The target was phosphoribosyl-ATP pyrophosphatase from Methanocella arvoryzae, an enzyme of histidine biosynthesis. The site was a mostly helical surface with adjoining loops, carrying acidic, basic and aromatic side chains.

Target sequence: MADVLDEVYAVIADRKVNPKEGSYTTSLYNHRKGIDKVLEKIGEESTELIIAAKNGGEKEIVSECADLFFHAMVLLAAKDIPFEKIKEEFERRRK

Starting antibody Fv: VH: QVQLVQSGAEVKKPGASVKVSCKASGYTDIFLAIHWVRQAPGQGLEWMGRIALSFPNTKYAPRLQDRVTMTRDTSTSTVYMELSSLRSEDTAVYYCARSYYFTDELDYWGQGTTVTVSS VL: DVVMTQSPLSLPVTLGQPASISCKSSQSLILLGFSSFLNWFQQRPGQSPRRLIYETSVRASGVPDRFSGSGSGTDFTLKISRVEAEDVGVYYCMQNLLKPLTFGQGTRLEIK

Structure prediction before any mutation:
């Protein structure tokens, strides 16, 4: 059974092969800056998460963390790295 | 085609509240936000805040956060901005503007709603 | 809040001549080497603002190529290579790196 994160990643990956007009995710894959746009967003969301941790509450922290995870997943999909590789790495570290 | 249509002009007394609507059409993504920007007569632009269209996320300008509330009706793609405890300084044209939730680039603007606060 | 300062505030220009508007931010708008966080808007008399430039230098759809944006860090410029009568209005810069989003005070362009 796929959890919510697997489902989110699947949609992200699908937008790479099935572009959708008006989609934010498609706009990242087709951006004139290439992968650098995704890297820029990761930087922005990381900064917002730090600010939320210092000044915000649970809602703000959860929101900014989800935003960061989303863009990290876009990076993985853009590089053709299956989300399963992240799960495997965490499994390896549990030993 | 993207279009933002706002509710009509309002005249209010000091101390009252005003609620302005903005209906968005022609969009197809869940990662959109509506911003509110106001312009007092003869003045520049002031960002008031934004609300995500498809999920419960808002951000308000600190200067207005105690008096502004933004809500949405996802079934009609309509956003509302309510400003309470009105003062004469709140007399302005209120614009809604769209962006991707993540970029804040304000790519399309509504026609504006004039709010006049007079005693 | 990031303060955006435009100069000049009033810009009379002869028809057909170039125009240049400066926008300066109170802090750097560079994030990890990226400088894509400056936007320009045009407000014609009696109209809503219209996006001209986003990501510092990218023209929005339908904007004539006589408009160009440039800059980085704290220093940004909007240029109009040949001013036309339809360019009359107020021009605003806006930063979108940090919230609250903040605008410059505006530059009124007029034909003299």
């Amino acid at each position: 059974m796929a959890d919510v994160l697997d489902e989110v990643y699947a949609v992200i990956a699908d937008r790479k092969v099935n572009p959708k007009e008006g989609s934010y995710t498609t706009s990242l894959y087709n951006h004139r800056k290439g992968i650098d746009k995704v890297l820029e967003k990761i930087g922005e969301e990381s900064t917002e998460l730090i600010i939320a941790a210092k000044n915000g509450g649970e809602k703000e922290i959860v929101s900014e963390c989800a935003d960061l995870f989303f863009h990290a997943m876009v990076l993985l999909a853009a590089k053709d790295i299956p989300f399963e590789k992240i799960k495997e790495e965490f499994e390896r570290r549990r030993k | 085609q993207v279009q933002l249509v706002q509710s009509g002009a309002e005249v209010k007394k000091p101390g009252a509240s005003v609620k302005v609507s903005c209906k968005a059409s022609g969009y197809t993504d869940i990662f959109l936000a509506i911003h509110w920007v106001r312009q007092a007569p003869g003045q520049g632009l002031e960002w008031m805040g934004r609300i995500a269209l498809s999920f419960p996320n808002t951000k308000y300008a600190p200067r207005l956060q105690d008096r502004v509330t933004m809500t949405r009706d996802t079934s009609t793609s309509t956003v509302y901005m309510e400003l309470s405890s009105l003062r004469s300084e709140d007399t302005a044209v209120y614009y809604c503007a769209r962006s991707y939730y993540f970029t804040d680039e304000l790519d399309y603007w509504g026609q504006g709603t004039t709010v006049t606060v007079s005693s | 809040d990031v303060v955006m300062t435009q100069s000049p505030l009033s810009l009379p220009v002869t028809l057909g001549q170039p125009a240049s508007i400066s926008c300066k931010s109170s802090q750097s708008l560079i994030l990890l080497g990226f400088s894509s966080f400056l936007n320009w808007f045009q407000q014609r008399p009696g109209q809503s603002p219209r996006r001209l430039i986003y990501e510092t230098s990218v023209r929005a759809s339908g904007v004539p190529d006589r408009f160009s944006g440039s800059g980085s860090g704290t220093d940004f410029t909007l240029k109009i290579s040949r001013v036309e009568a339809e360019d009359v209005g107020v021009y605003y810069c806006m930063q979108n790196l940090l919230k609250p989003l903040t605008f410059g005070q505006g530059t009124r362009l007029e034909i003299k």

All structures and mutational effects were computed, and none was measured experimentally. Binder residues are marked HC (heavy chain) or LC (light chain), and unmarked residues belong to the target. Numbering is sequential along each chain and follows no antibody scheme.

In the starting model, HC F31, HC Y100 and HC F102 gathered around target Y24. The first LC loop lay along the helix bearing E40 and E44, while the second faced R32 and K37. Each round was built on and compared with the baseline, the best design up to that point.

Round 1 tested HC Y101->N in CDR-H3, where the tyrosine only grazed S63 and D67. The mutant underperformed in silico and was dropped. The asparagine kept a faint contact with D67, and HC D104 came close to the like-charged E44. With so little direct contact lost, the cost may have come from a shift in the loop.

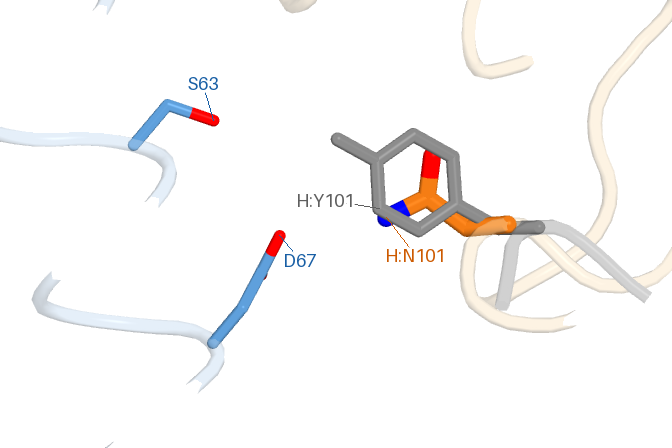
HC Y101->N is shown near S63 and D67, with the old side chain in gray, the new one in orange and target residues in blue. Here and below, any dashes link polar atoms that lie close in one sampled model; some don't hold up in repeat predictions, and the text doesn't count them.

Round 2 combined HC F102->Y + LC F37->K. HC F102 rested against Y24, D67, F70 and H71, with a backbone hydrogen bond to K41, and LC F37 lay against E40. The pair underperformed by a wide margin in silico. The tyrosine kept the same contacts, while the lysine formed a salt bridge with E44 but sat near target K37. Charge repulsion or a poorly accommodated hydroxyl could have been responsible.

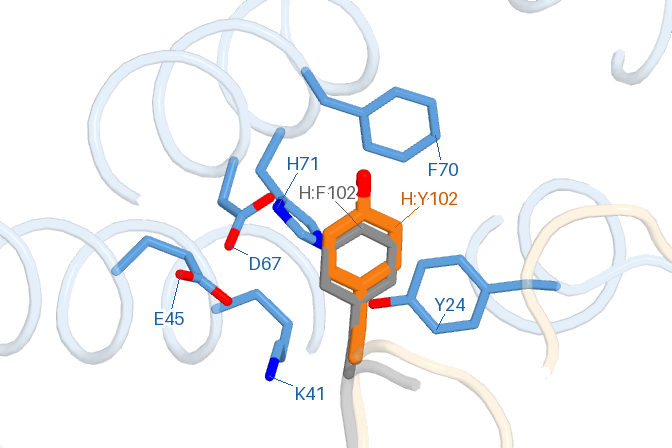
HC F102->Y is shown among target Y24, K41, D67, F70 and H71.

In round 3, LC F37->H alone replaced the CDR-L1 ring that touched E40. It slightly outperformed the starting design in silico and became the baseline. The histidine lay against E44 and hydrogen-bonded to it, and the contact with G43 passed from LC L31 to LC L32. A ring able to donate a hydrogen bond probably suited this acidic helix better than a nonpolar one.

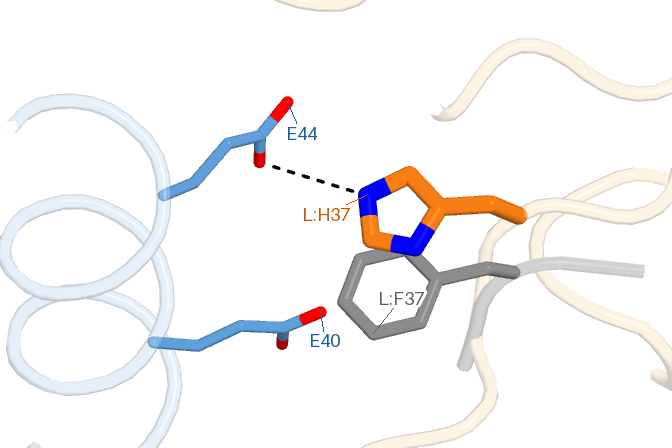
LC F37->H is shown beside target E40 and E44.

Round 4 introduced HC N57->G + LC T56->N. The original CDR-H2 asparagine hydrogen-bonded to S63, whereas the CDR-L2 threonine had no stable partner. In silico, this variant underperformed. Neither new residue engaged the target, and HC F102 lost its contact with F70. The missing hydrogen bond or the flexibility of glycine may have contributed, although neither mutation was tested alone.

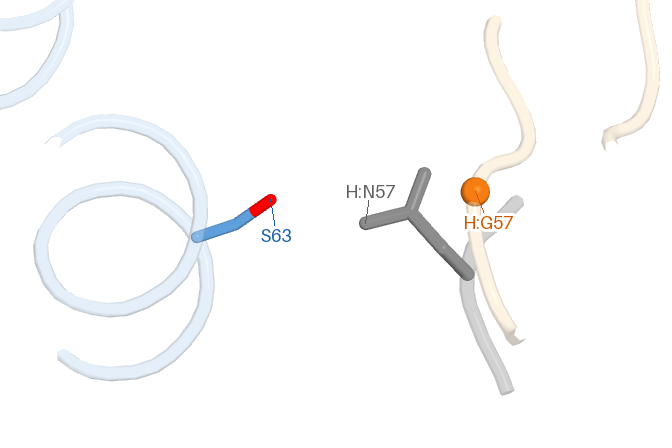
HC N57->G is shown with target S63.

Round 5 made LC H37->Y, exchanging the histidine bonded to E44 for a larger polar ring. The result was level with the baseline, so histidine stayed. Tyrosine hydrogen-bonded to both E40 and E44, which suggested that either ring could serve E44 and that the second bond added little.

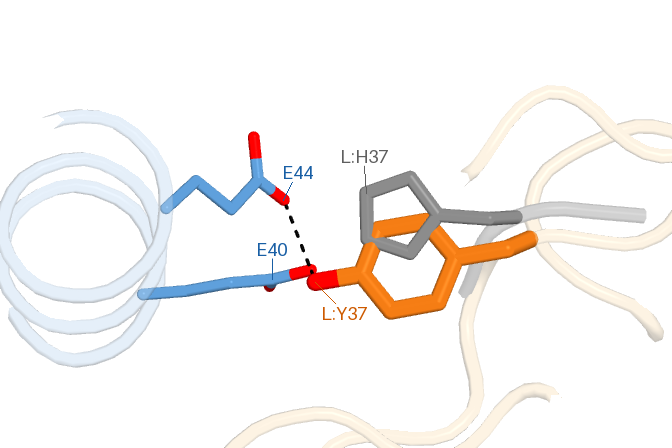
LC H37->Y is shown next to target E40 and E44.

Round 6 turned to CDR-L2 with LC E55->Y. The glutamate formed salt bridges with R32 and K37 and a hydrogen bond with target H31. This mutant heavily underperformed in silico. Tyrosine touched and hydrogen-bonded to K37, but the rest of the network disappeared, as did the contact of LC V58 with R32. A bulky neutral ring apparently could not replace a carboxylate in this basic patch.

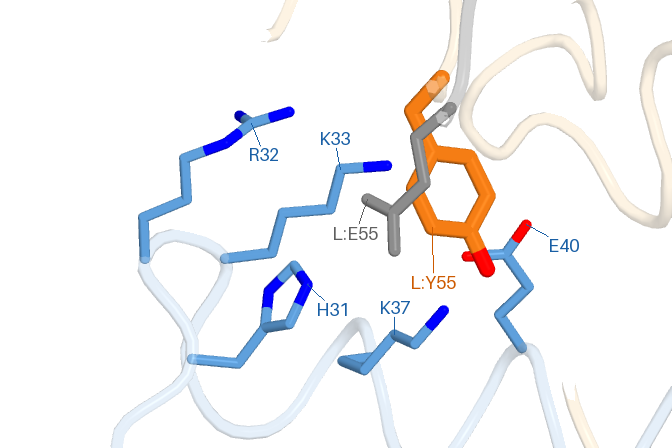
LC E55->Y is shown with target H31, R32, K33, K37 and E40.

Round 7 applied HC Y100->L + HC F102->L. The tyrosine lay over G22, S23 and Y24 and bonded to the G22 backbone, and the phenylalanine sat among Y24, D67, F70 and H71. The double mutant underperformed severely in silico. No reliable binding mode was predicted, so new contacts could not be assigned. Leucine may have lacked the broad, flat surface needed at one or both positions.

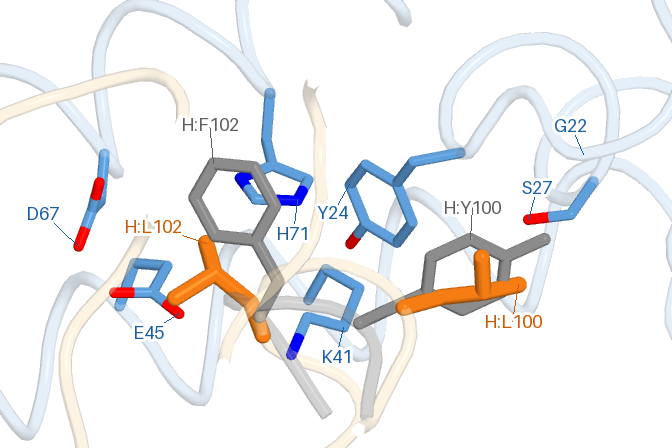
HC Y100->L + HC F102->L are shown with target G22, Y24, S27, K41, D67 and H71.

Round 8 placed a charge in CDR-L1 through LC L31->K, where leucine had leaned on E44. The variant performed about as well as the baseline and was not kept. Lysine reached T47 and formed a salt bridge with E48, a gain perhaps offset by the cost of desolvating the charges.

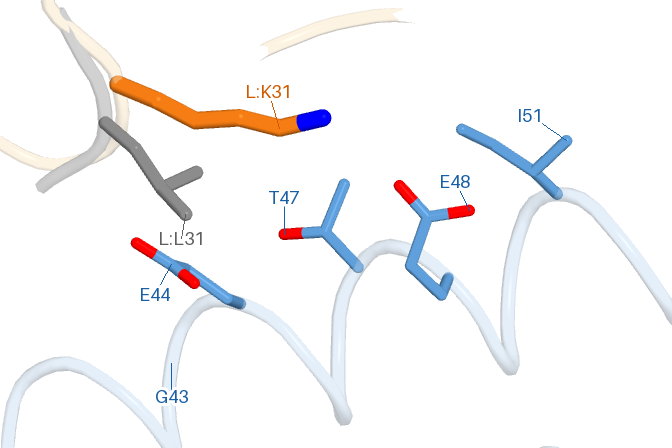
LC L31->K is shown along target G43, E44, T47, E48 and I51.

Round 9 paired HC F31->Y + LC E55->H. The CDR-H1 phenylalanine contacted Y24 and F70, and the glutamate held H31, R32 and K37. Together the mutations underperformed in silico. The tyrosine retained only F70, and the histidine made just a hydrogen bond to K37. Given round 6, the lost salt bridges were the likelier cause, though this round could not separate the two changes.

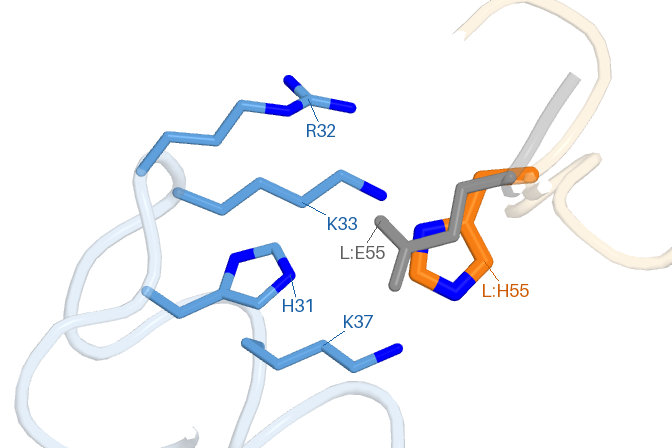
LC E55->H is shown facing target H31, R32, K33 and K37.

Round 10 tested HC N57->T + LC L31->N, altering the residues that bonded to S63 and rested on E44, respectively. Performance was essentially unchanged, and the baseline stood. Threonine merely brushed S63, and the new asparagine skimmed E40, G43, E44 and T47. The S63 hydrogen bond therefore looked dispensable, making its loss a weak explanation for round 4.

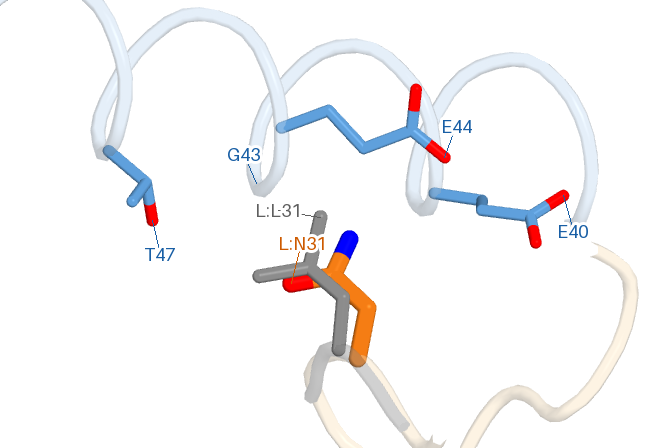
LC L31->N is shown with target E40, G43, E44 and T47.

Round 11 examined LC L31->N by itself, again removing the leucine from E44. It roughly matched the baseline and was set aside. The asparagine made only glancing contacts, while LC H37 gained a hydrogen bond to E40. Such adjustments nearby may have made up for the lost packing.

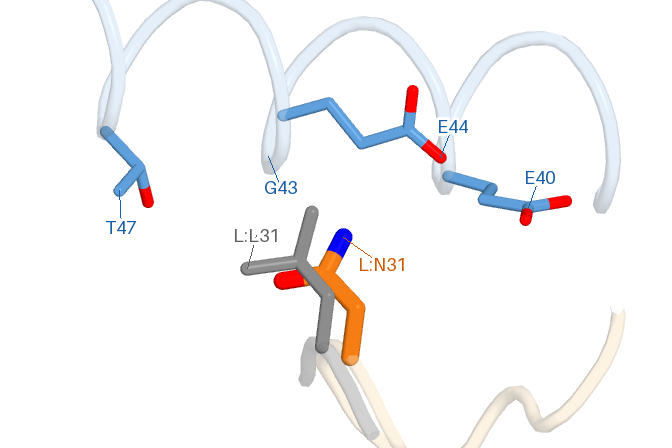
The single mutation LC L31->N is shown near target E40, G43, E44 and T47.

In round 12, LC L31->T put a small branched residue at the same contact with E44. No appreciable difference emerged, and leucine was retained. Threonine hardly reached E44, which instead accepted a hydrogen bond from LC S35. With lysine, asparagine and threonine all tolerated, this side chain seemed to matter little.

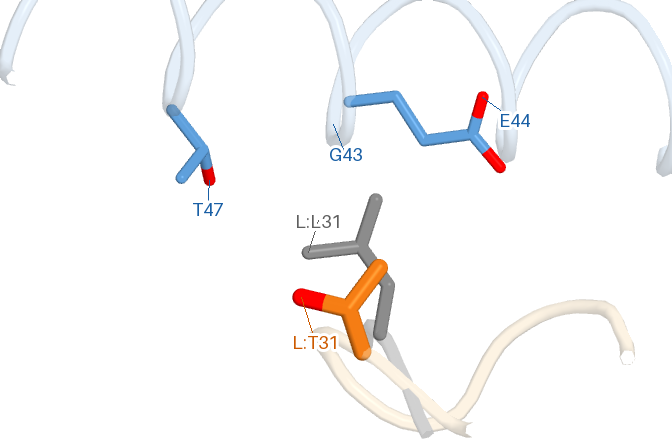
LC L31->T is shown beside target G43, E44 and T47.

Round 13 combined HC T103->D + LC L32->N. The CDR-H3 threonine lightly touched Y24, and the CDR-L1 leucine covered G43. The pair outperformed the baseline by a small margin in silico and was carried forward. Aspartate formed salt bridges with K37 and K41, asparagine hydrogen-bonded to the G43 backbone, and LC E55 added a salt bridge with K33. Both mutations plausibly improved the polar match, but neither could be credited individually.

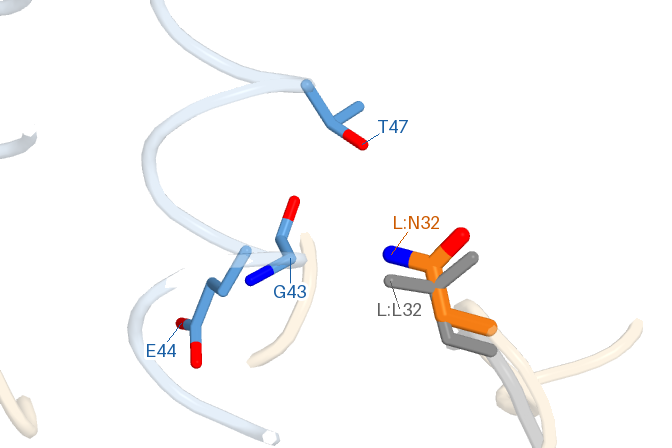
LC L32->N is shown against target G43, E44 and T47.

Round 14 made LC H37->N + LC E55->G. The histidine engaged E44, and the glutamate now linked H31, R32, K33 and K37. This combination underperformed in silico. Asparagine preserved the hydrogen bond to E44 without the ring's packing, and glycine left only a marginal contact with K33. HC E105 picked up a salt bridge with K37, but this apparently did not compensate.

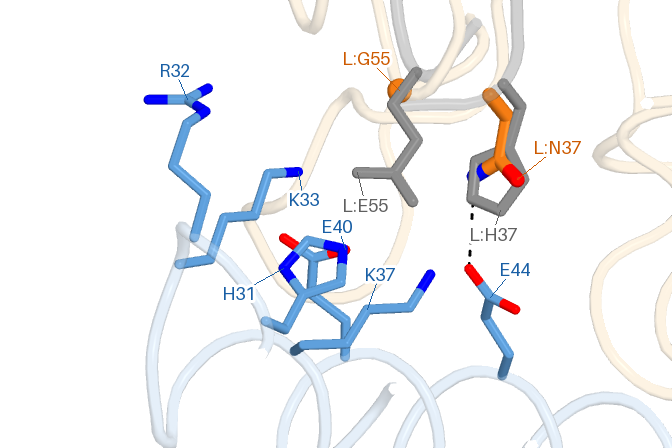
LC H37->N + LC E55->G are shown with target H31, R32, K33, K37, E40 and E44.

Round 15 removed a hydroxyl through HC Y100->F. The tyrosine bonded to the G22 backbone and lay across G22, S23, Y24 and S27. The mutant was on a par with the baseline and was not adopted. Phenylalanine lost the hydrogen bond but still covered G22, S23 and Y24, implying that the ring supplied most of the contribution.

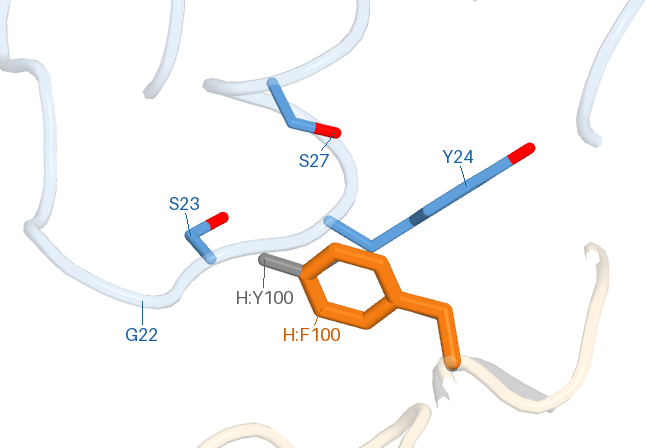
HC Y100->F is shown over target G22, S23, Y24 and S27.

Round 16 introduced LC H37->K + LC E55->T, again changing the partners of E44 and of the basic patch. In silico, the design underperformed. Lysine formed a salt bridge with E44 but approached K41, and threonine scarcely touched K33. As in round 2, the lysine ended up near a positive target residue, although the loss of the glutamate alone might have explained the result.

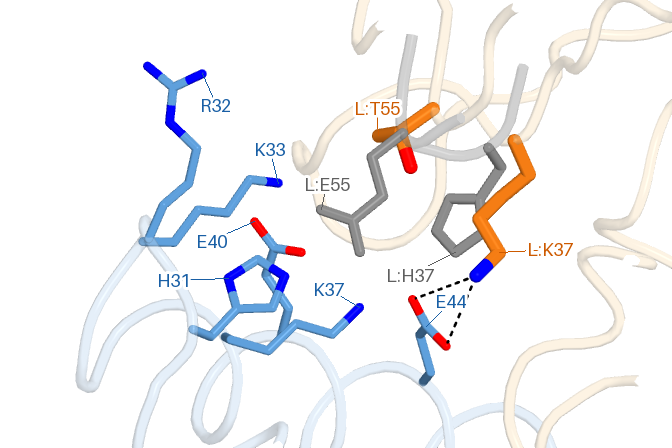
LC H37->K + LC E55->T are shown among target H31, R32, K33, K37, E40 and E44.

Round 17 joined HC F31->Y + HC Y100->F. HC F31 contacted Y24 and F70, while HC Y100 covered G22, S23, Y24 and S27 and bonded to the G22 backbone. The pair outperformed the baseline in silico and replaced it. Both new rings kept the same packing partners and the G22 hydrogen bond was lost, so the contacts did not explain the gain. Because HC Y100->F alone had been neutral, the benefit probably arose from HC F31->Y, either by itself or through the pairing.

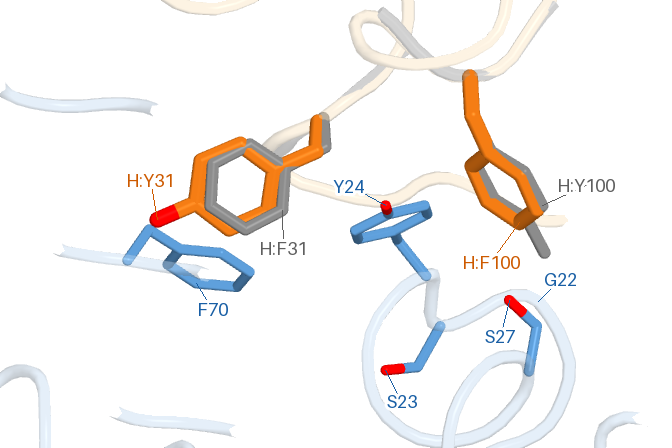
HC F31->Y + HC Y100->F are shown around target G22, S23, Y24, S27 and F70.

The round 17 design was the best overall and far outperformed the starting Fv in silico, with a confidently predicted interface. It carried HC F31->Y + HC Y100->F + HC T103->D + LC L32->N + LC F37->H.

Final design: VH: QVQLVQSGAEVKKPGASVKVSCKASGYTDIYLAIHWVRQAPGQGLEWMGRIALSFPNTKYAPRLQDRVTMTRDTSTSTVYMELSSLRSEDTAVYYCARSFYFDDELDYWGQGTTVTVSS VL: DVVMTQSPLSLPVTLGQPASISCKSSQSLILNGFSSHLNWFQQRPGQSPRRLIYETSVRASGVPDRFSGSGSGTDFTLKISRVEAEDVGVYYCMQNLLKPLTFGQGTRLEIK

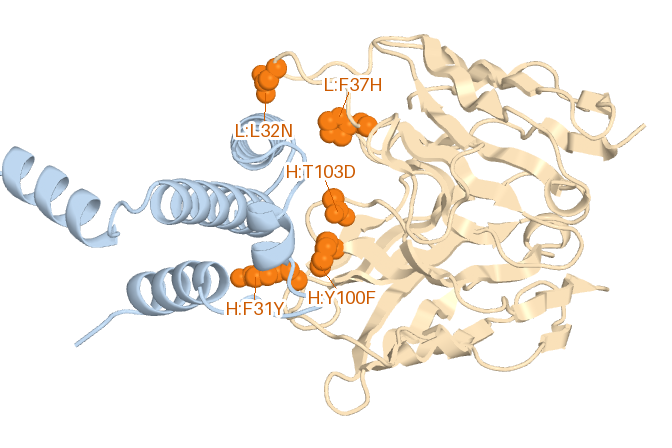
The whole final complex is shown with the target in pale blue, the binder in pale orange and the side chains that differ from the start as orange spheres.

Overall, the predictions favored an aromatic cluster around target Y24, made of HC Y31, HC F100 and HC F102, together with a carboxylate at LC 55 facing R32 and K37. Along the acidic helix, they favored a hydrogen-bonding ring at LC 37, either histidine or tyrosine, directed at E44. HC D103 and LC N32 helped slightly as a pair, although the aspartate's salt bridges did not persist in the final model. LC 31 accepted varied side chains, and HC 57 tolerated threonine.

The clearest change to avoid was replacing LC E55, since every design lacking it underperformed in silico. The predictions also disfavored asparagine at HC 101 and leucine at both HC 100 and HC 102 together. Lysine at LC 37, tyrosine at HC 102, glycine at HC 57 and asparagine at LC 56 appeared only in underperforming pairs, so the case against each was less certain.